Biochemist: The target is a bacterial carrier domain-containing protein, and the sequence may be only one domain of it: MTDEDIRSVLRDELGRIAPEIDFDRLDPSVDLREQADLDSMDVLNLLTALHQRLGVDIPESKAAALATVDAVVAYISSRRSGL
The starting binder is an antibody Fv, numbered sequentially along each chain: VH: QVQLPESGPRLVKPSETLSLTCSVSGESISIEGNRWTWIRQHPGKGLEWIGNIRYSGRTLYSPSLKTRLTISIDTSKNQFYLRLNSATAADTAVYYCARMVARALSPSTFWMVTSVWGQGTTVTVSS VL: DIVMTQSPLSLPVTPGEPASISCRSSQSLLDLLGNSFLDWYLQKPGQSPQLLIYLASNRASGVPDRFSGSGSGTYFTLKISRVEAEDVGVYYCMQRMRSPYTFGQGTKVEIK

Predicted starting complex, target first:
């Protein structure tokens, strides 16, 4: 699974929460919650969906640090590359 | 304390637009975190979530209705609205508006969930 | 879409006896924090639905303690320890994990 495959899943799941957001116009280094106006339930739902679809464990202690598109992709990529 | 009466025409002709208003009292509609929601219940059937709107204007729609559905909000009137275009007999139902909240009170362990519903209004789509 | 399946669909009860309703989801409702996004509603005759249980096991404000919810992930149970006449109506489970939010078919509880 490539970084672009991970971004594709993130695009799809963000579209279920915030369908008006154009994912390709988001700055991947800027806080996603602020850019997309996500509340705490939105973030929890997004990260839960990523866990379910990509099979990557996201500990509660890591959830707060996954604030940007880049951070999410890097974390998931690092966890899957250990295969 | 919070009340959500639904109003609008009870009889709608096929192909016309079904339009309903939810009037919010006892609370400002402009509060962040609330999901202003439409649900319907067909005769002899269960409950169907239609969609919701947030104060910011963000909407979520049921995929089965999305192409015909508009939910909107007017903060100056403390109201939100349902418009369902091209009505058919299959749209005959009791329509409810609801305020749904799920808000974390702690980062890790405790959620406050509330749900307040209107009394419902029956809309019949018939020639 | 997450499909919610209730059992039984009809539940005749005798006042004073326990009752149990089950709900199964086609996908896990468990979030990263261990919450299950499953709520229970009661719709009494002629009334709007009212929230009974949220997040699988938490009683809503004003709900008597004879109502309890349990379960996690994909299988959930609502129990009434001692049914009263005022408990008649249709019980629904609802998932709020993933849009479109979906309800079970309902369980009609009535006095036999």
């Amino acid at each position: 699974m490539t970084d672009e495959d991970i971004r594709s899943v993130l695009r799809d799941e963000l579209g279920r929460i915030a369908p008006e957001i154009d994912f390709d116009r988001l700055d991947p280094s800027v806080d996603l919650r602020e850019q997309a106006d996500l509340d705490s339930m939105d973030v929890l739902n997004l990260l839960t969906a990523l866990h379910q679809r990509l099979g990557v464990d996201i500990p509660e202690s890591k959830a707060a640090a996954l604030a940007t598109v880049d951070a999410v992709v890097a974390y998931i990529s690092s966890r899957r590359s250990g295969l | 304390q919070v009340q959500l009466p639904e109003s609008g025409p009870r009889l709608v002709k096929p192909s016309e637009t079904l339009s309903l208003t939810c009037s919010v009292s006892g609370e400002s509609i402009s509060i962040e975190g609330n999901r202003w929601t439409w649900i319907r219940q067909h005769p002899g059937k269960g409950l169907e979530w239609i969609g919701n709107i947030r104060y910011s204007g963000r909407t979520l729609y049921s995929p089965s209705l999305k192409t015909r559905l508009t939910i909107s909000i007017d903060t100056s009137k403390n109201q939100f609205y349902l418009r369902l275009n091209s009505a058919t007999a299959a749209d005959t139902a009791v329509y409810y508006c609801a305020r749904m909240v799920a808000r974390a009170l702690s980062p890790s362990t405790f959620w406050m969930v509330t749900s307040v519903w209107g009394q419902g209004t029956t809309v019949t789509v018939s020639s | 879409d997450i499909v919610m399946t209730q059992s039984p669909l009809s539940l005749p009860v005798t006042p004073g006896e326990p009752a149990s309703i089950s709900c199964r989801s086609s996908q896990s409702l468990l979030d990263l924090l261990g919450n299950s996004f499953l709520d229970w509603y009661l719709q009494k005759p002629g009334q709007s639905p009212q929230l009974l249980i949220y997040l699988a096991s938490n009683r809503a404000s004003g709900v008597p303690d004879r109502f309890s919810g349990s379960g996690s992930g994909t299988y959930f149970t609502l129990k009434i320890s001692r049914v009263e006449a005022e408990d008649v109506g249709v019980y629904y489970c609802m998932q709020r994990m993933r849009s479109p939010y979906t309800f079970g078919q309902g369980t009609k509880v009535e006095i036999k």
The structures and effects discussed here are computed by a structure prediction model, not measured, and real binding may differ.

Biochemist: The first variant has a single replacement, M to L at position 97 in light-chain CDR-L3. M97 packs against the target's T48. What does leucine do there?

Structural biologist: Predicted affinity is higher, so light-chain L97 joins the working design. Leucine still packs on target T48. Both side chains are hydrophobic and the listed contact is unchanged, so the contacts don't explain the gain.

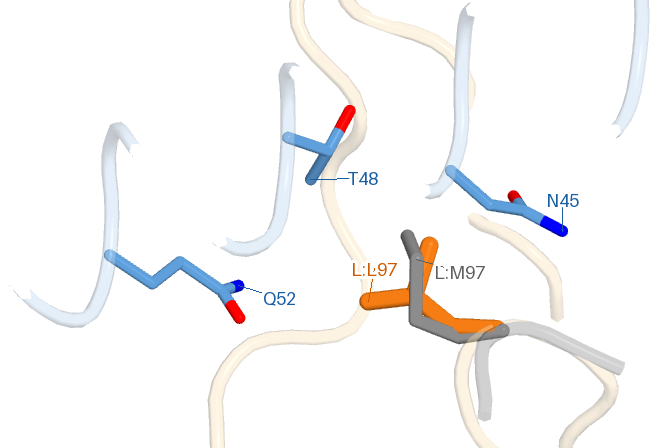
Light-chain M97L beside target residues N45, T48 and Q52, with the old side chain in gray, the new one in orange and the target in blue. Here and below, any dashes link polar atoms that lie close in one sampled model; a bond that most other predictions lack is treated as absent in the text.

Biochemist: Next, three replacements together: heavy-chain S to N at position 56 in CDR-H2, light-chain S to L at position 28 in CDR-L1, and light-chain R to A at position 98 in CDR-L3. S56 only grazes target D37. S28 makes a backbone hydrogen bond to target Q52. R98 forms a salt bridge with E13 and packs on R16, though it also sits near the like charges of R16 and R53.

Structural biologist: This variant ranks far lower in the predictions, and the working design stays as it was. N56 does gain a hydrogen bond to target D37, but L28 and A98 hold no steady contact. Elsewhere, heavy-chain L60 loses its packing on P19, and heavy-chain E32 comes near D37, a like charge. With three changes at once, none can be singled out.

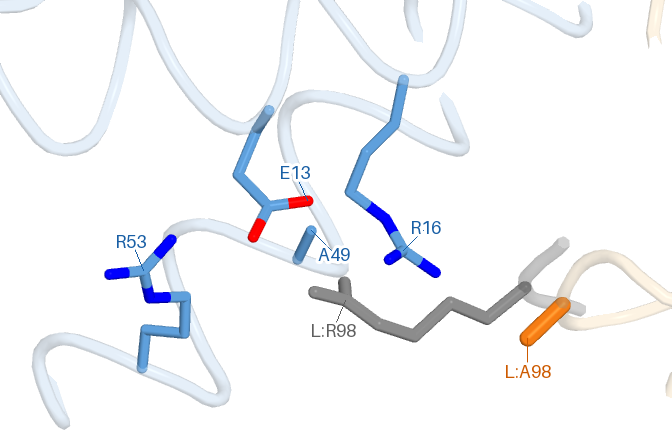
Light-chain R98A near target residues E13, R16, A49 and R53.

Biochemist: Now one replacement in CDR-H2, heavy-chain R to N at position 54. R54 forms salt bridges with target D39 and D42.

Structural biologist: A large predicted loss, so R54 stays. The model can't place this variant reliably, which leaves no new contacts to interpret. The likely reason is charge: asparagine is neutral and cannot form a salt bridge with those two aspartates.

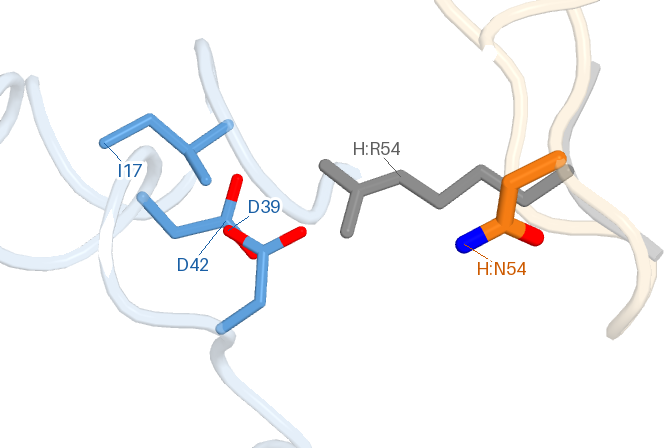
Heavy-chain R54N, with the variant laid onto the earlier design's pose, near target residues I17, D39 and D42.

Biochemist: Three more together: heavy-chain P to L at position 107 and F to I at position 110, both in CDR-H3, and light-chain L to I at position 32 in CDR-L1. Neither P107 nor F110 has a steady target contact. L32 packs on target L47, T48, H51 and I58, and its backbone hydrogen-bonds to T48.

Structural biologist: The variant ranks higher, and all three replacements enter the working design. I32 keeps every contact L32 had and adds packing on target L44. L107 just reaches A63, while I110 still touches nothing steadily. The extra hydrophobic contact at position 32 may help, but the three changes aren't separated.

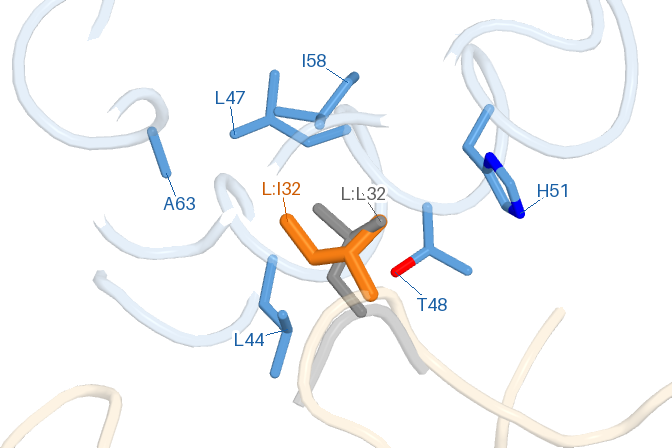
Light-chain L32I near target residues L44, L47, T48, H51, I58 and A63.

Biochemist: The next variant combines heavy-chain A to G at position 104 in CDR-H3 with two CDR-L3 replacements in the light chain, R to I at position 98 and S to N at position 99. A104 lightly touches target S40. R98 has its salt bridge with E13 and its packing on R16, and S99 makes a backbone hydrogen bond to R16.

Structural biologist: Predicted affinity is far lower, and none of the three is kept. G104 has no steady contact, I98 only brushes target Q52, and N99 only brushes R16, without the backbone bond. Heavy-chain R58 gains packing on D37. The losses are spread over three sites, so the contacts don't show which one matters most.

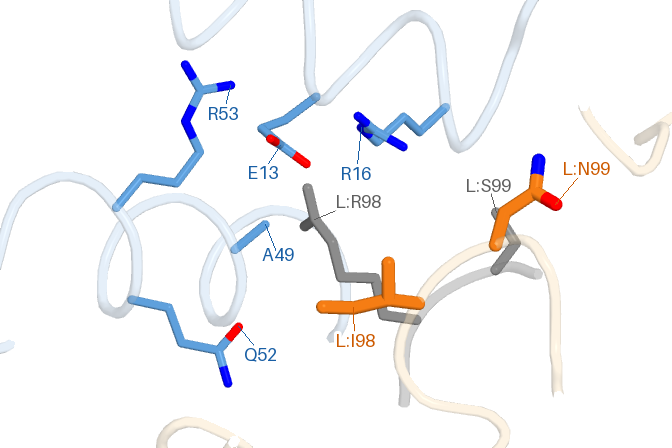
Light-chain R98I and S99N near target residues E13, R16, A49, Q52 and R53.

Biochemist: Back to CDR-L1 for a single replacement, light-chain L to Y at position 33. L33 packs on target L44 and E60.

Structural biologist: A predicted gain, and Y33 is carried forward. It packs on target L44, P59 and E60, and its side chain hydrogen-bonds to the backbone of I58. Tyrosine plausibly suits this spot because it pairs a broad aromatic ring with a polar hydroxyl.

The effects reach the heavy chain too: S106 now hydrogen-bonds to target E60, and L107 packs on E60 and bonds to it through its backbone. In exchange, heavy-chain L60 loses I17, light-chain S28 loses its bond to Q52, and light-chain I32 loses L44.

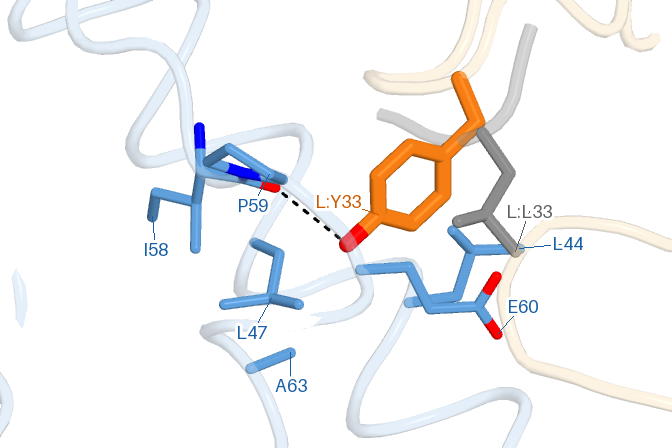
Light-chain L33Y near target residues L44, L47, I58, P59, E60 and A63.

Biochemist: Three replacements follow: heavy-chain A to P at position 102 in CDR-H3, light-chain Y to F at position 33, and light-chain L to F at position 97. A102 packs on target M41. Y33 has the contacts just described, and L97 lightly touches N45, T48 and Q52.

Structural biologist: This one ranks lower, so the working design doesn't change. P102 still packs on M41, and F97 packs on T48 and Q52. F33 keeps L44 and E60 but loses P59 and the bond to the I58 backbone. Heavy-chain L60 also lets go of P19. Phenylalanine has no hydroxyl to make that bond, which may contribute, though the other two changes could matter as well.

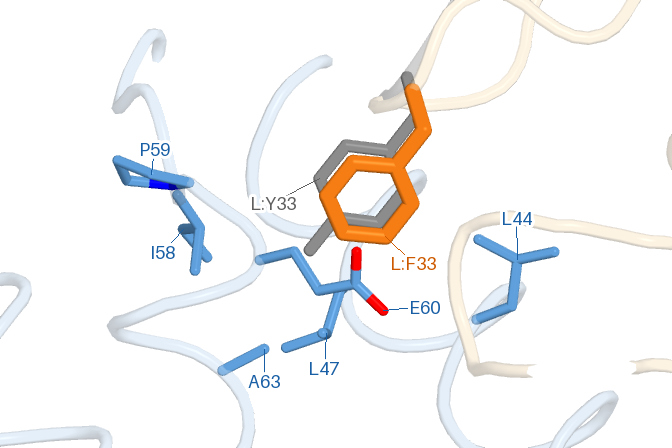
Light-chain Y33F near target residues L44, L47, I58, P59, E60 and A63.

Biochemist: What about CDR-H2 alone, with heavy-chain L to G at position 60? L60 packs on target P19.

Structural biologist: Predicted affinity is about level, so there is no case for replacing L60. G60 has no side chain and makes no steady contact. The packing on P19 therefore seems to contribute little.

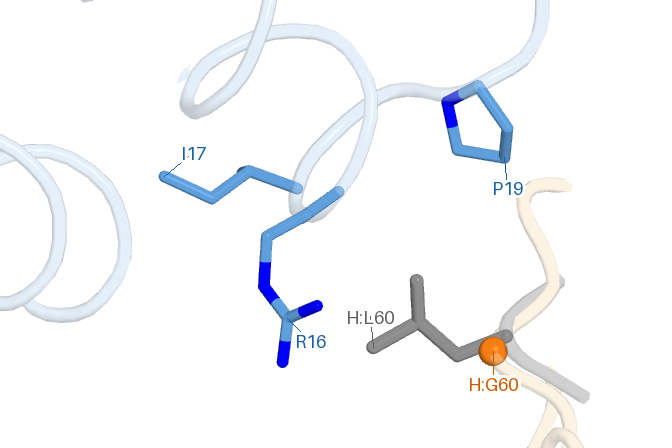
Heavy-chain L60G near target residues R16, I17 and P19.

Biochemist: Another set of three: heavy-chain R to S at position 35 in CDR-H1, heavy-chain L to F at position 107, and light-chain Y to N at position 33. R35 forms salt bridges with target D39 and D42. L107 packs on S40, V43 and E60 and makes a backbone bond to E60. Y33 packs on L44, P59 and E60 and bonds to the I58 backbone.

Structural biologist: The variant falls far down the predicted ranking and is dropped. Its placement on the target is too uncertain to read any new contacts. Serine removes a positive charge facing two aspartates, and asparagine removes an aromatic ring, so either could hurt, but the trial doesn't separate them from L107F.

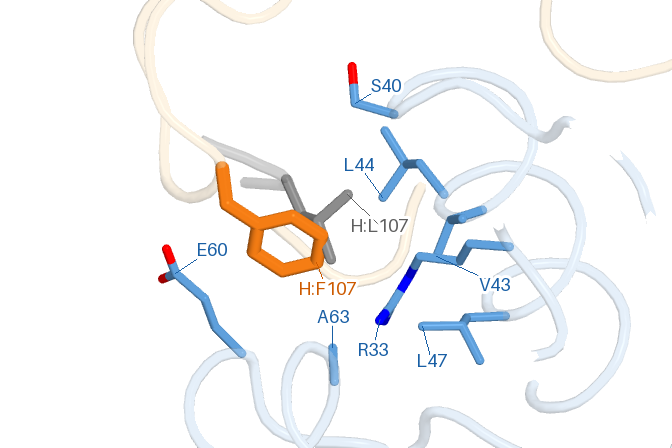
Heavy-chain L107F near target residues R33, S40, V43, L44, L47, E60 and A63.

Biochemist: Next, heavy-chain R to V at position 58 in CDR-H2, heavy-chain S to R at position 106 in CDR-H3, and light-chain Y to F at position 33. R58 packs on target A18 and E20, forms salt bridges with E20 and D42, and its side chain bonds to the backbone of A36 and D37. S106 hydrogen-bonds to E60, and Y33 is as before.

Structural biologist: Much lower predicted affinity, so the working design stands. V58 packs on A18 and D37 but has no charge for E20 or D42. R106 packs on E60, and F33 again keeps only L44 and E60. Heavy-chain L107 loses its packing on E60. Some new hydrogen bonds form, from heavy-chain R54 and S56 to D37 and from the T59 backbone to E20. Losing the arginine's charge is a plausible cause, but it isn't isolated.

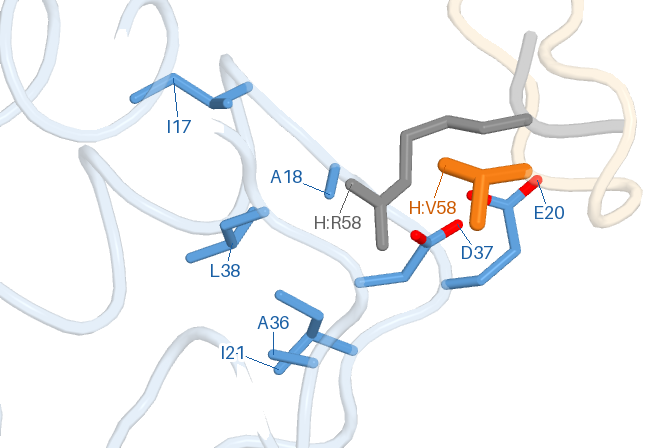
Heavy-chain R58V near target residues I17, A18, E20, I21, A36, D37 and L38.

Biochemist: One replacement in CDR-L1 now, light-chain I to S at position 32. I32 packs on target L47, T48, H51 and I58, with a backbone bond to T48.

Structural biologist: A large predicted loss, and I32 remains. S32 keeps the backbone bond to T48, and its side chain bonds to the backbone of L47, but the packing is gone. Heavy-chain L107 also loses S40, and heavy-chain S108 loses its backbone bond to E60. Serine is probably too small and polar for this largely hydrophobic site.

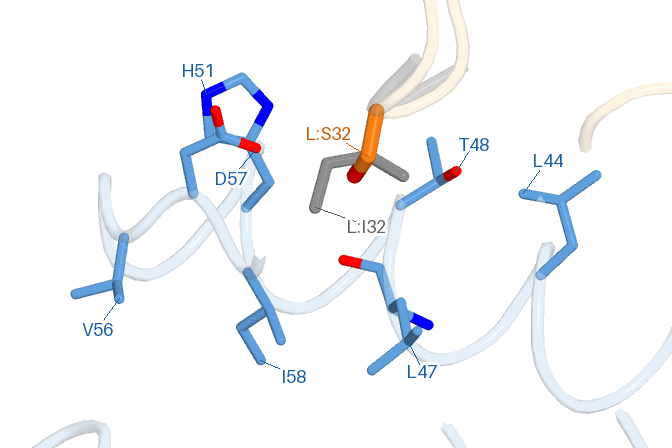
Light-chain I32S near target residues L44, L47, T48, H51, V56, D57 and I58.

Biochemist: Then CDR-H3 alone, heavy-chain L to T at position 107. L107 packs on target S40, V43 and E60 and makes a backbone bond to E60.

Structural biologist: It ranks far lower, so L107 stays. T107 just grazes E60, and the neighboring S106 loses its hydrogen bond to E60, while heavy-chain R58 gains packing on D37. Threonine is smaller and more polar than leucine, which likely costs the packing.

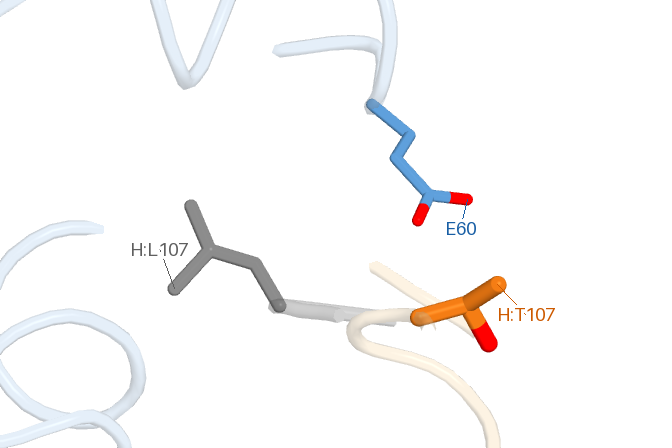
Heavy-chain L107T, with the old binder laid onto the new pose, near target residue E60.

Biochemist: And light-chain Y to H at position 33, by itself? Y33 still packs on target L44, P59 and E60 and bonds to the I58 backbone.

Structural biologist: Predicted affinity drops sharply, and Y33 is retained. H33 packs only on E60. On the heavy chain, S106 loses its bond to E60, and L107 loses both S40 and its backbone bond to E60. Small gains don't make up for this: heavy-chain L60 on I17, light-chain I32 on L44 and light-chain L97 on T48. Histidine's smaller, more polar ring is a likely reason.

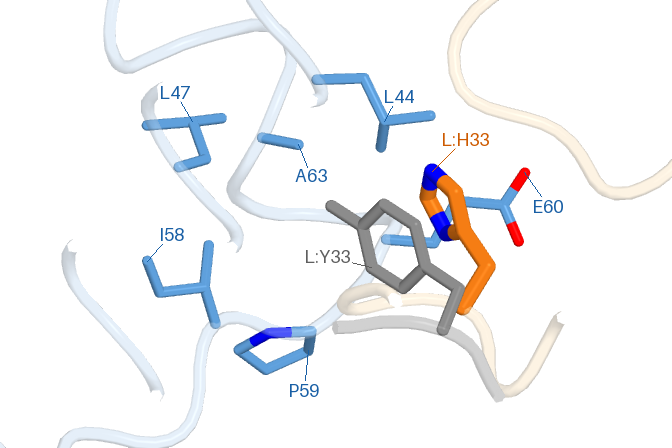
Light-chain Y33H near target residues L44, L47, I58, P59, E60 and A63.

Biochemist: Heavy-chain R to N at position 54 returns, this time on the current working design. R54 again forms salt bridges with target D39 and D42.

Structural biologist: Again the predicted loss is large, and R54 is kept. N54 has no steady contact. Heavy-chain R35 loses its salt bridge with D39, and R58 loses the one with E20, although T59 gains backbone and side-chain bonds to E20. As before, the missing positive charge is the likely reason.

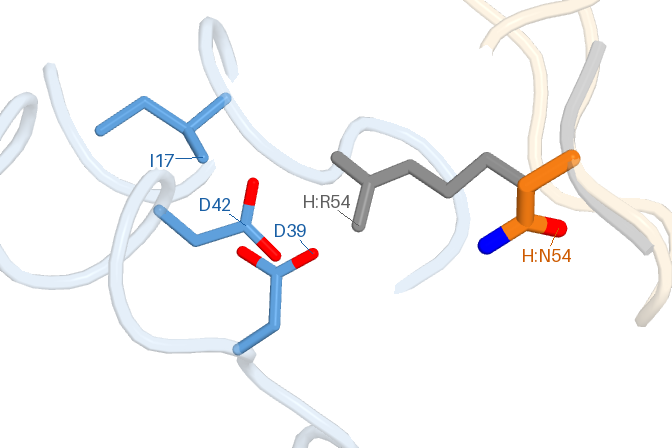
Heavy-chain R54N near target residues I17, D39 and D42.

Biochemist: Light-chain S to V at position 99, in CDR-L3, is next. S99 makes a backbone hydrogen bond to target R16.

Structural biologist: There is almost no predicted difference, so the working design keeps S99. V99 makes the same backbone bond, and heavy-chain L60 gains packing on I17. The side chain probably matters little because the backbone makes the contact.

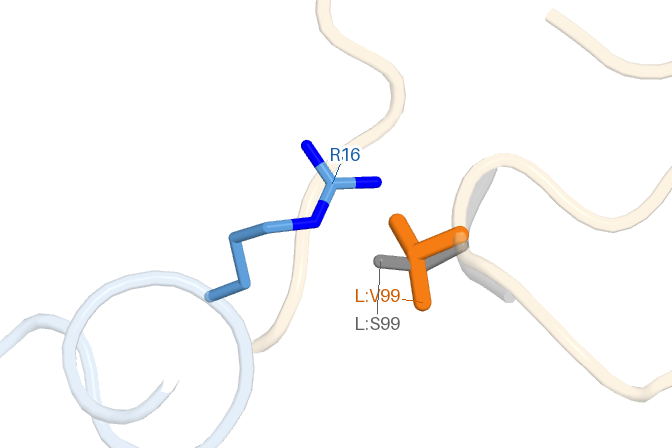
Light-chain S99V near target residue R16.

Biochemist: Finally, heavy-chain T to V at position 59 and L to I at position 60, both in CDR-H2, with light-chain R to I at position 98. T59 lightly touches target P19, and L60 packs on it. R98 has its salt bridge with E13 and packs on R16.

Structural biologist: It ranks about even with the working design, which is left unchanged. V59 and I60 keep their contacts with P19, while I98 only brushes R16 and Q52. Losing the salt bridge to E13 brings no clear predicted penalty in this combination.

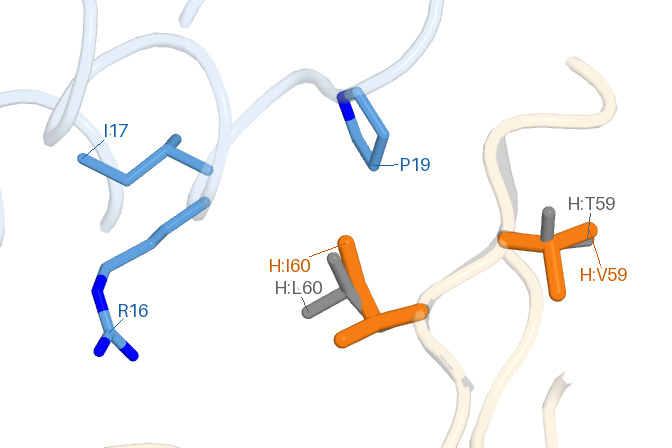
Heavy-chain T59V and L60I near target residues R16, I17 and P19.

Biochemist: Which design ends up best?

Structural biologist: The one that gained light-chain Y33. It also carries light-chain L97 and I32 and heavy-chain L107 and I110, and it ranks far higher than the start in predicted affinity. Its sequences are: VH: QVQLPESGPRLVKPSETLSLTCSVSGESISIEGNRWTWIRQHPGKGLEWIGNIRYSGRTLYSPSLKTRLTISIDTSKNQFYLRLNSATAADTAVYYCARMVARALSLSTIWMVTSVWGQGTTVTVSS VL: DIVMTQSPLSLPVTPGEPASISCRSSQSLLDIYGNSFLDWYLQKPGQSPQLLIYLASNRASGVPDRFSGSGSGTYFTLKISRVEAEDVGVYYCMQRLRSPYTFGQGTKVEIK

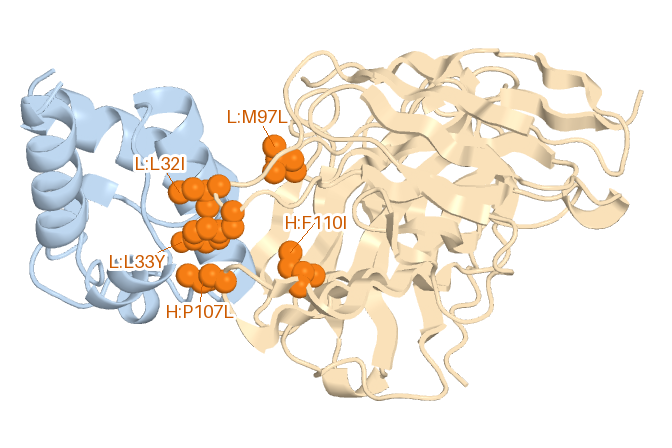
The whole final complex, with the target in pale blue, the binder in pale orange and the side chains that differ from the start as orange spheres.

Biochemist: So what does this target want from a binder?

Structural biologist: The predictions favor positive charge facing the target's acidic D39 and D42. Heavy-chain R54 has the clearest support, since asparagine alone costs a great deal in two different working designs. R35 and R58 make similar salt bridges, but they were replaced only in groups, so their separate worth is unproven.

Around target L44, L47, T48 and I58, the predictions favor a branched hydrophobic side chain at light-chain 32, where serine alone does badly. Next to it, light-chain 33 favors tyrosine: it improves on leucine, and histidine alone is far worse. Phenylalanine and asparagine appear there only in variants that rank lower, always with other changes. Heavy-chain 107 favors leucine near S40, V43 and E60. Threonine alone is far worse, and phenylalanine was tried only in a group that failed.

Other positions look more forgiving. Heavy-chain 60 tolerates even glycine, and light-chain 99 accepts valine, though asparagine there was part of a poor group. Light-chain 98 is unsettled: losing its arginine accompanies two large drops and one near tie, always with other changes. At light-chain 97, leucine is modestly supported over methionine.

What to avoid, then, is neutralizing heavy-chain R54, or putting small or polar side chains where light-chain I32 and Y33 and heavy-chain L107 pack.